# An antibody Fv against a Virgibacillus recombinase family protein

The target was a recombinase family protein from an unclassified Virgibacillus: MKCVAYVRTASKNNEVALTKQMEMIKEFISEKNWKLDSVYTDVESGVKVNENLHKMIEDAQKGKIDVIVAADTTRILRTKEMANVLGKLYELNKVHLITVDNRINTFLNDDITVLNVYAYLNECEAKVMSQRIKDGKRFKKQKS

The starting Fv was: VH: QVQLVQSGAEVKKPGASVKVSCKASGYWKQIRQINWVRQAPGQGLEWMGLIHLNKPFTNYAQKLQGRVTMTTDTSTSTAYMELRSLRSDDTAVYYCARGEPGSRGSYWGQGTLVTVSS VL: DIQMTQSPSSLSASVGDRVTITCKASQNVFNNLGWYQQKPGKAPKRLIYSASFLSSGVPSRFSGSGSGTEFTLTISNLQPEDFATYYCQQTFSETKTFGQGTKLEIK

Modelled complex:
């Protein structure tokens, strides 16, 4: 079983957030008696967006990856485009996807329509958070 | 179309083993996983485990861990379930089933009666 | 293991009736639930996957609803071929589990 981890964080807290994700993933993989082959890491910077995610997808297309493990859906299912790419790879028997919280486990549940559901929910949550940040800055700027 | 044809009924003594076969006709390469389910006489369905055909993943019901082994043979398009150390409460009809996305329907073998008696 | 409890254990109904079968999970299974129909001497047939989606070839008089810990199978306009035993199954955990079954008999 060629098992890889995907971890992602914002630049400010990258070490702590990355360490927590890796601890969750390593514990999960150990329970399965799997060996972790590789780790793909992205830090949100605005310049090198999803560089290692794209490399991971390329490696999966080449048959180098059997399963991708992420801590939760917000790390890997951030857009509908990503859900479609991973869904296609699963349909081609190229790769399986697991989140440690078990919301996604394509070995156990073969209905992958859920990938699009989580991608949609995660996109909506990101929009709400972005709006809250903008509103917070606008409110702070308004000194009434 | 895929059809799952199982081996014939078996009578076993306690302590023996049984190996049930499940042969797929048609498009073996379209099958991602095979599930095994059993049903004791007059009782409900009990999931036993699953095996993936294209990735090295097998998962067994906790109750059966250590007594069950599931394997496949791609050259003959056949899945196998072996249950060891048989007890009388293992008497059941054993089914294999193809796991598929809902759009492809549900495909089950005809069932194999295994009777464990002394 | 996640326990799946069906109710009722059996019911009697007439052709044309609407019936409802309930399934409760001992913990959150999200939408990872299927419904199966089994007639005597036959293998089960999947009716519903992911709580609410009809499997291919299943009549629209069957419907599934619910999420989390409570789920419902509804059969509208019962037909003679619908008299069977029905099972729910959770597919969330590593050990998949069936409910104990509900026998639907003709009145």
């Amino acid at each position: 079983m060629k098992c890889v981890a995907y971890v992602r964080t914002a630049s400010k807290n990258n070490e702590v957030a990355l360490t927590k994700q890796m601890e969750m993933i390593k514990e999960f993989i150990s329970e399965k008696n799997w060996k972790l082959d590789s780790v793909y890491t992205d830090v949100e910077s605005g310049v090198k967006v999803n560089e290692n995610l794209h490399k991971m997808i390329e490696d999966a297309q080449k048959g180098k990856i059997d399963v991708i493990v992420a801590a939760d859906t917000t790390r890997i299912l951030r857009t509908k485009e990503m859900a479609n790419v991973l869904g296609k790879l699963y349909e081609l028997n190229k790769v399986h996807l697991i989140t440690v919280d078990n919301r996604i486990n394509t070995f156990l549940n073969d209905d992958i329509t859920v990938l699009n559901v989580y991608a949609y929910l995660n996109e909506c949550e990101a929009k709400v958070m972005s709006q809250r940040i903008k509103d917070g800055k606008r409110f702070k700027k308004q000194k009434s | 179309q895929v059809q799952l044809v199982q081996s014939g009924a078996e009578v076993k003594k306690p302590g023996a083993s049984v190996k049930v076969s499940c042969k797929a006709s048609g498009y073996w390469k379209q099958i991602r996983q095979i599930n095994w389910v059993r049903q004791a006489p007059g009782q409900g369905l009990e999931w036993m485990g699953l095996i993936h055909l294209n990735k090295p993943f097998t998962n067994y019901a906790q109750k059966l861990q250590g007594r069950v082994t599931m394997t496949t043979d791609t050259s003959t398009s056949t899945a196998y379930m072996e249950l060891r150390s048989l007890r009388s409460d293992d008497t059941a009809v054993y089914y294999c089933a193809r796991g598929e996305p809902g759009s492809r329907g549900s495909y089950w073998g005809q069932g194999t009666l295994v009777t464990v008696s002394s | 293991d996640i326990q799946m409890t069906q109710s009722p254990s059996s019911l009697s109904a007439s052709v044309g009736d609407r019936v409802t079968i309930t399934c409760k999970a001992s913990q959150n299974v999200f939408n990872n639930l299927g419904w199966y129909q089994q007639k005597p001497g036959k293998a089960p047939k999947r009716l519903i996957y992911s709580a609410s989606f009809l499997s291919s070839g299943v009549p629209s008089r069957f419907s599934g609803s619910g999420s989390g810990t409570e789920f419902t199978l509804t059969i509208s306009n019962l037909q003679p071929e619908d008299f069977a035993t029905y099972y729910c199954q959770q597919t969330f955990s590593e050990t998949k589990t069936f409910g104990q079954g509900t026998k639907l008999e003709i009145k």

All structures and binding outcomes here are computed predictions, with no affinity measurements behind them.

## 1. L:S93->I

In the starting template, L:S93 of CDR-L3 only grazed target residues N102 and L108. (H: and L: mark the binder's heavy and light chains, target residues have no prefix, and each chain is numbered sequentially.) Introducing L:S93->I left predicted affinity about unchanged. Isoleucine made the same marginal contacts, apparently burying little extra surface, and was not kept.

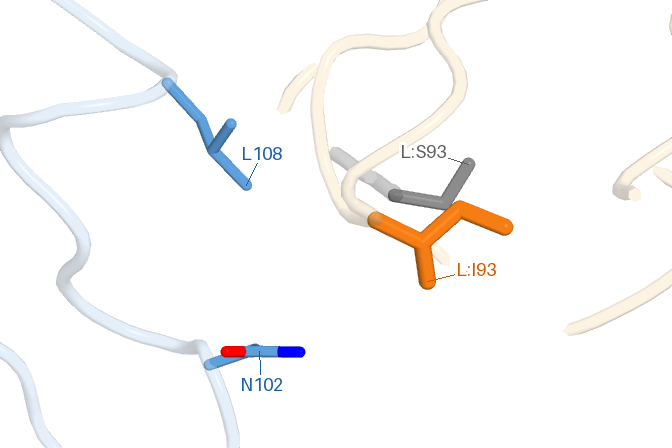
L:S93->I beside N102 and L108, with the old side chain gray, the new one orange and target residues blue. Each close-up shows one of several predicted models, with close polar atoms joined by dashes; the text goes by what most predictions agree on, which may be fewer bonds.

## 2. H:H52->M

H:H52 in CDR-H2 lay against F107 and hydrogen-bonded to its backbone. The H:H52->M variant was predicted to bind far less strongly. Methionine touched H96 and F107 but lacked the hydrogen bond. Although H:N54 gained a bond to N93, H:K55 lost contact with F107, H:P56 with M1 and H:F57 with L108. Histidine probably helped seat the whole loop.

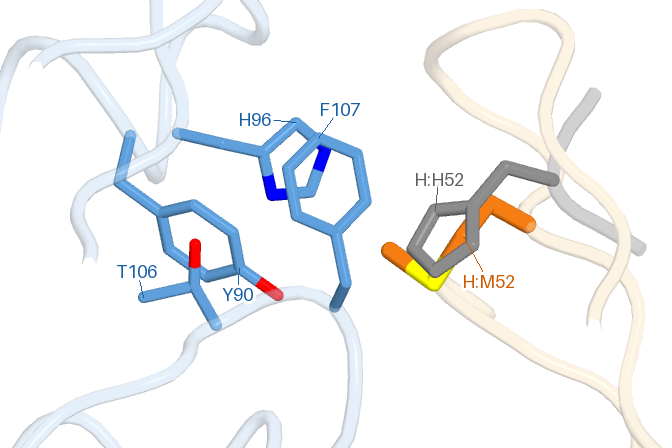
H:H52->M with Y90, H96, T106 and F107.

## 3. H:H52->Y + H:K55->P + L:N32->F

H:H52 held F107, while nearby H:K55 touched H96 and F107 and formed a salt bridge with D66. L:N32 in CDR-L1 hydrogen-bonded to N109. After these edits, the Fv was expected to bind far more loosely. It could not be placed reliably on the target, so its contacts were unknown. Each edit removed a polar partner for the target, but none could be blamed individually.

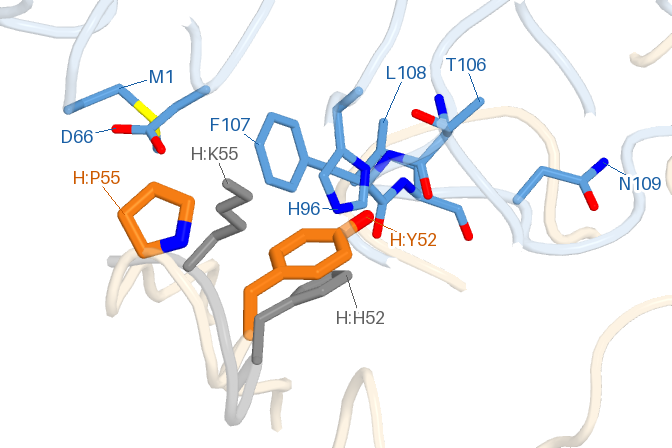
H:K55->P + H:H52->Y, overlaid on the template's pose near D66, H96 and F107.

## 4. H:F57->E

H:F57 in CDR-H2 rested against W34, F107 and L108. Swapping in glutamate gave a much weaker predicted binder. No dependable binding arrangement emerged. The likely cause was the replacement of an aromatic ring by a carboxylate, which is costly to strip of water beside hydrophobic side chains.

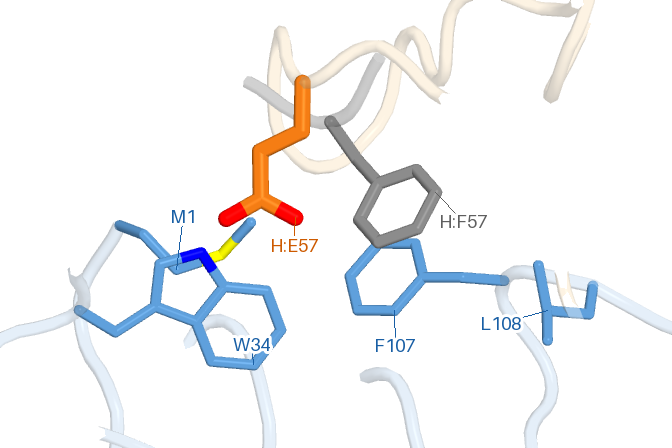
H:F57->E, overlaid on the template's pose near M1, W34, F107 and L108.

## 5. L:F53->K

L:F53 in CDR-L2 had no consistent contact with the target. With L:F53->K, the Fv ranked above the template in predicted binding. Lysine formed a salt bridge with D111 and a hydrogen bond to T113, probably giving an idle position a useful complementary charge. In CDR-H3, H:P101 settled against D110 and D111, while H:E100 lost its backbone hydrogen bond to D110. This variant became the template.

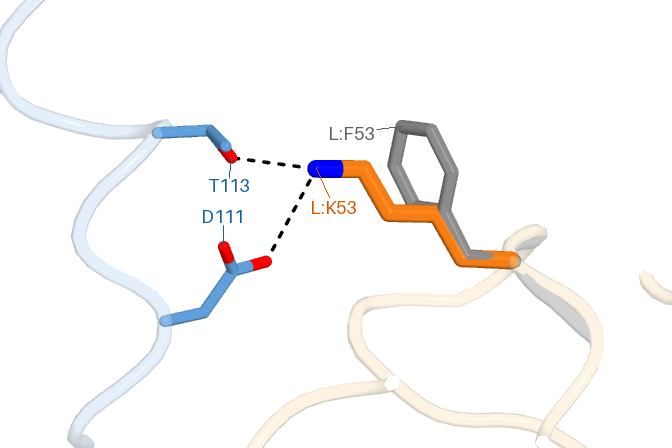
L:F53->K with D111 and T113.

## 6. L:S50->K

L:S50, also in CDR-L2, hydrogen-bonded to D111. Introducing L:S50->K decreased computed affinity. The new lysine paired with D111, but L:K53 lost its own salt bridge there, suggesting that the lysines competed for one carboxylate. The salt bridge from H:R32 to E91 and the contact of L:F30 with R103 also disappeared.

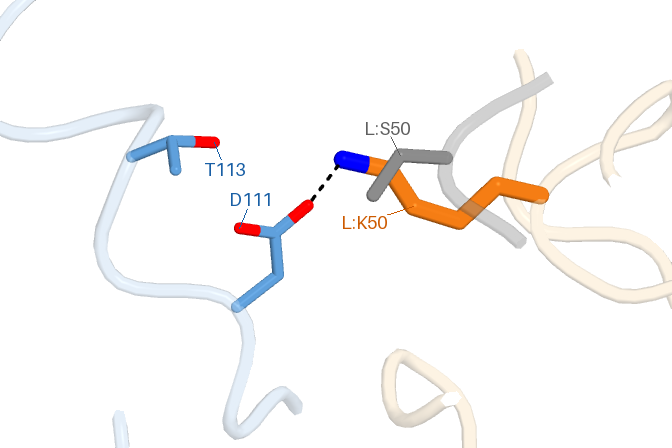
L:S50->K with D111 and T113.

## 7. H:R32->M + H:N54->Y + H:E100->R

H:R32 in CDR-H1 touched Y90, formed a salt bridge with E91, and hydrogen-bonded to N93 and the E91 backbone. H:N54 in CDR-H2 brushed N93, and H:E100 sat near the similarly charged D110. This variant was predicted to bind much less strongly.

Methionine still touched Y90, E91 and N93, but made no polar bonds. H:Y54 leaned on N93, and the H:R100 backbone bonded to D110. Losing the polar network of H:R32 plausibly outweighed these additions, though the edits were not separated.

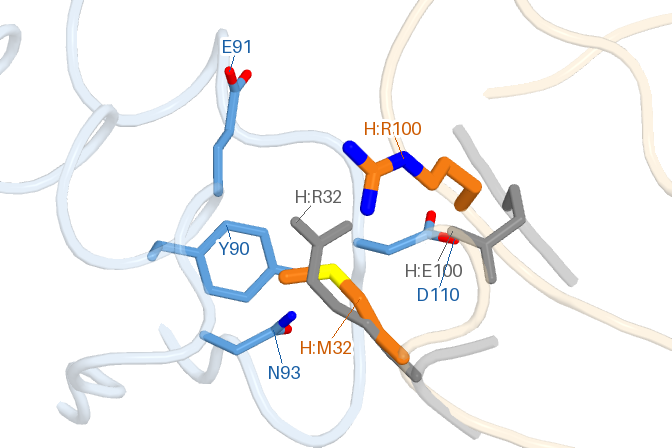
H:R32->M + H:E100->R with Y90, E91, N93 and D110.

## 8. H:P56->I + L:Y49->L + L:F92->L

H:P56 in CDR-H2 contacted M1, framework residue L:Y49 contacted D111, and L:F92 in CDR-L3 contacted N102. After these edits, modelled binding was far looser. The complex was too uncertain for its contacts to explain why. Losing proline's backbone constraint or either aromatic surface might have contributed.

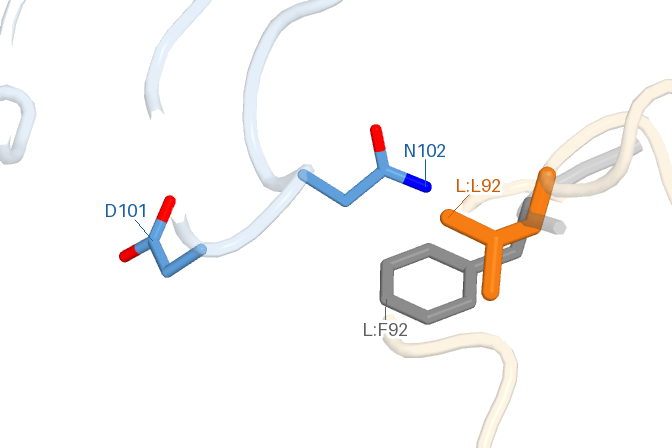
L:F92->L with D101 and N102.

## 9. L:Y49->Q

L:Y49 lay against D111. With glutamine swapped in, the Fv was predicted to bind much like the template. Glutamine preserved the contact, suggesting that the ring was dispensable. H:E100 regained its backbone bond to D110 as H:P101 withdrew from D110 and D111. The template kept tyrosine.

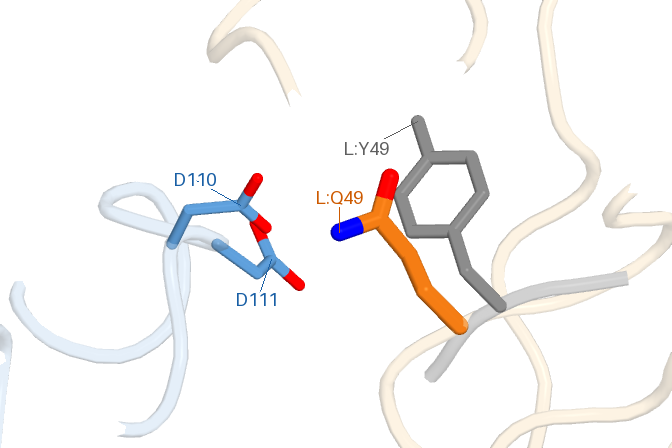
L:Y49->Q with D110 and D111.

## 10. L:N32->Y + L:F92->Y

L:N32 hydrogen-bonded to N109, and L:F92 rested on N102. With both tyrosines, the Fv ranked above the template as a predicted binder. L:Y32 lay across R103 and N109 and hydrogen-bonded to the R103 backbone. L:Y92 stayed on N102 and bonded to it through its own backbone, while H:P101 lost contact with D111. Fuller coverage of this target loop probably helped, although neither edit could be credited alone. Both entered the template.

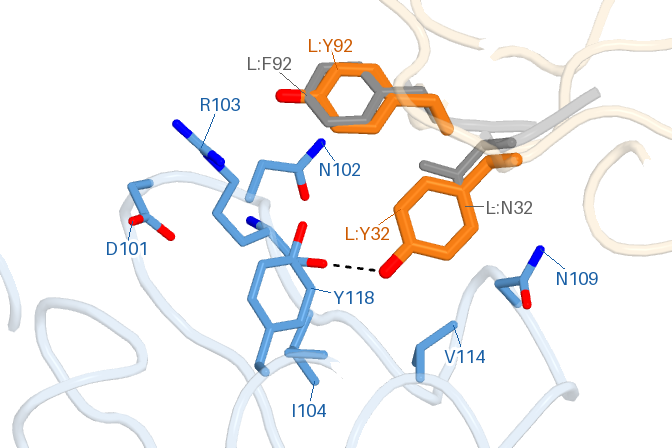
L:N32->Y + L:F92->Y among target residues including N102, R103 and N109.

## 11. H:F57->Y + L:T91->K

H:F57 now touched M1, W34, F107 and L108, while L:T91 in CDR-L3 hydrogen-bonded to N109. Introducing both edits left predicted affinity essentially unchanged. Tyrosine retained the ring's contacts. L:K91 only skimmed L108 and N109, but L:K96 gained packing against L108. Either both edits were tolerated or their effects cancelled, and the template stayed as it was.

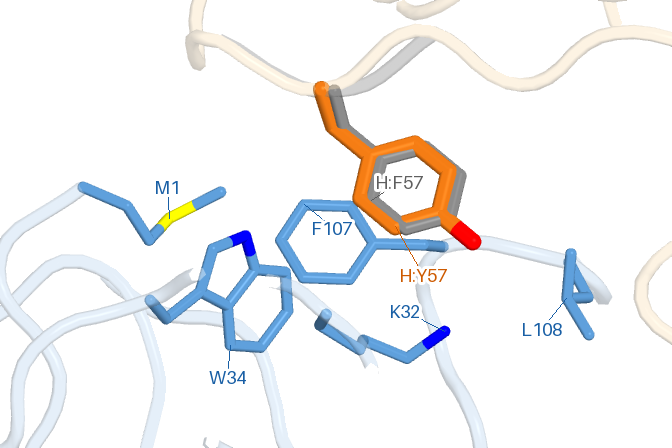
H:F57->Y with M1, K32, W34, F107 and L108.

## 12. H:P56->F + H:F57->L + L:N31->A

H:P56 touched M1, and H:F57 covered the hydrophobic patch around W34. L:N31 in CDR-L1 had no stable target contact. This variant was expected to bind far less strongly. No reliable model of the complex resulted. The CDR-H2 edits were the likelier cause, since they removed a rigid backbone residue and a well-packed ring together.

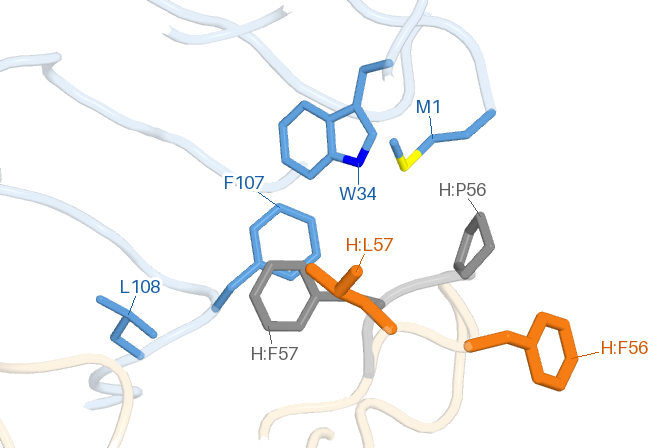
H:F57->L + H:P56->F with M1, W34, F107 and L108.

## 13. H:Q33->N + H:F57->Y + H:E100->S

H:Q33 in CDR-H1 grazed F107 and D110, H:F57 occupied the hydrophobic patch, and H:E100 scarcely reached D110. After these edits, the Fv was predicted to bind tighter. H:N33 and H:Y57 kept their predecessors' contacts, the H:S100 backbone bonded to D110, and L:Y32 lost its packing against R103.

The same backbone bond had appeared without net benefit in variants 7 and 9, so removing a negative charge near D110 was perhaps more important. No variant isolated that effect. All three edits were carried into the template.

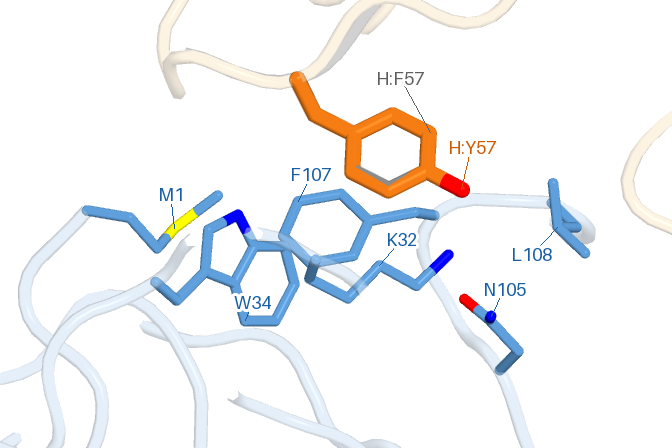
H:F57->Y with M1, K32, W34, N105, F107 and L108.

## 14. H:R32->N + L:Y49->R

H:R32 lay against Y90 and hydrogen-bonded to N93 and the backbones of Y90 and E91. L:Y49 touched D111. Swapping in asparagine and arginine produced a weaker predicted binder. H:N32 still touched Y90 and bonded to N93, but lost the backbone bonds, probably because it was too short. A salt bridge from L:R49 to D111 and a bond from the H:K29 backbone to N93 apparently did not compensate.

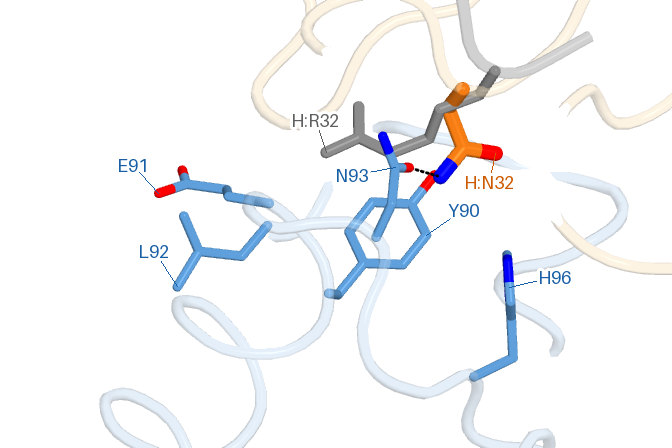
H:R32->N with Y90, E91, L92, N93 and H96.

## 15. H:R32->K

The same arginine, bonded to Y90, E91 and N93, was next replaced alone. With H:R32->K, the Fv ranked alongside the template in computed binding. Lysine reproduced those contacts, and H:N54 came to rest against N93. A long, positively charged hydrogen-bond donor therefore seemed sufficient. The template retained arginine.

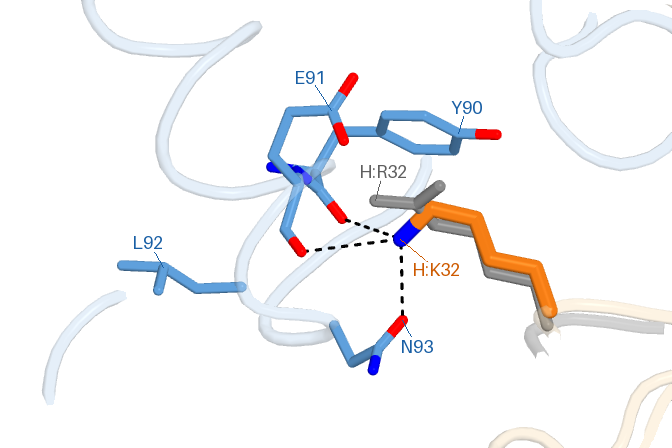
H:R32->K with Y90, E91, L92 and N93.

## 16. L:F30->Y + L:N31->S + L:T91->Q

L:F30 in CDR-L1 lay against R103, L:N31 had no regular target partner, and L:T91 bonded to N109 through backbone and side chain. Introducing these edits left modelled affinity about the same. L:Y30 added a hydrogen bond to R103, and L:Y32 regained packing there. L:S31 remained unengaged, while L:Q91 only brushed L108 and N109. Gains at R103 may have offset losses at N109, and the edits were not kept.

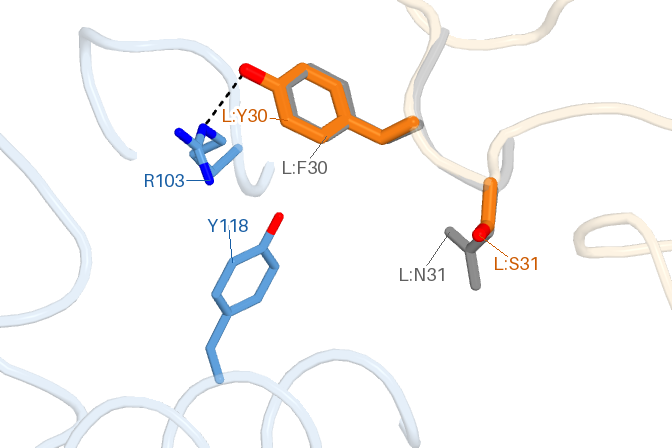
L:F30->Y + L:N31->S with R103 and Y118.

## The final design and the target's preferences

Variant 13 was the best design overall, with far better predicted binding than the start. It carried H:Q33->N + H:F57->Y + H:E100->S + L:N32->Y + L:F53->K + L:F92->Y.

Its sequence was: VH: QVQLVQSGAEVKKPGASVKVSCKASGYWKQIRNINWVRQAPGQGLEWMGLIHLNKPYTNYAQKLQGRVTMTTDTSTSTAYMELRSLRSDDTAVYYCARGSPGSRGSYWGQGTLVTVSS VL: DIQMTQSPSSLSASVGDRVTITCKASQNVFNYLGWYQQKPGKAPKRLIYSASKLSSGVPSRFSGSGSGTEFTLTISNLQPEDFATYYCQQTYSETKTFGQGTKLEIK

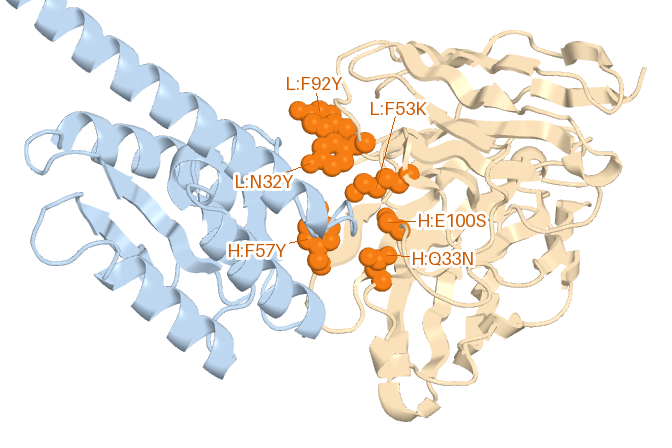
The final complex, with the target pale blue, the binder pale orange and side chains that differ from the start as orange spheres.

On the heavy chain, the predictions favored an aromatic ring at H:57, phenylalanine or tyrosine, against M1, W34, F107 and L108. They also favored keeping its neighbors: H:H52 bonded to the F107 backbone, H:K55 paired with D66, and H:P56 beside M1. Arginine or lysine suited H:32, reaching N93 and the Y90 and E91 backbones. A small neutral residue at H:100 appeared to suit D110.

On the light chain, they favored lysine at L:53 facing D111 and T113, with serine at L:50. Tyrosines at L:32 and L:92, tested as a pair, covered N102, R103 and N109. Positions L:49, L:91 and L:93 tolerated some change.

The predictions argued against a negative charge at H:57, loss of the hydrogen bond at H:52 and a competing lysine at L:50. Combined edits also cautioned, less conclusively, against replacing H:P56 or putting a short or nonpolar side chain at H:32.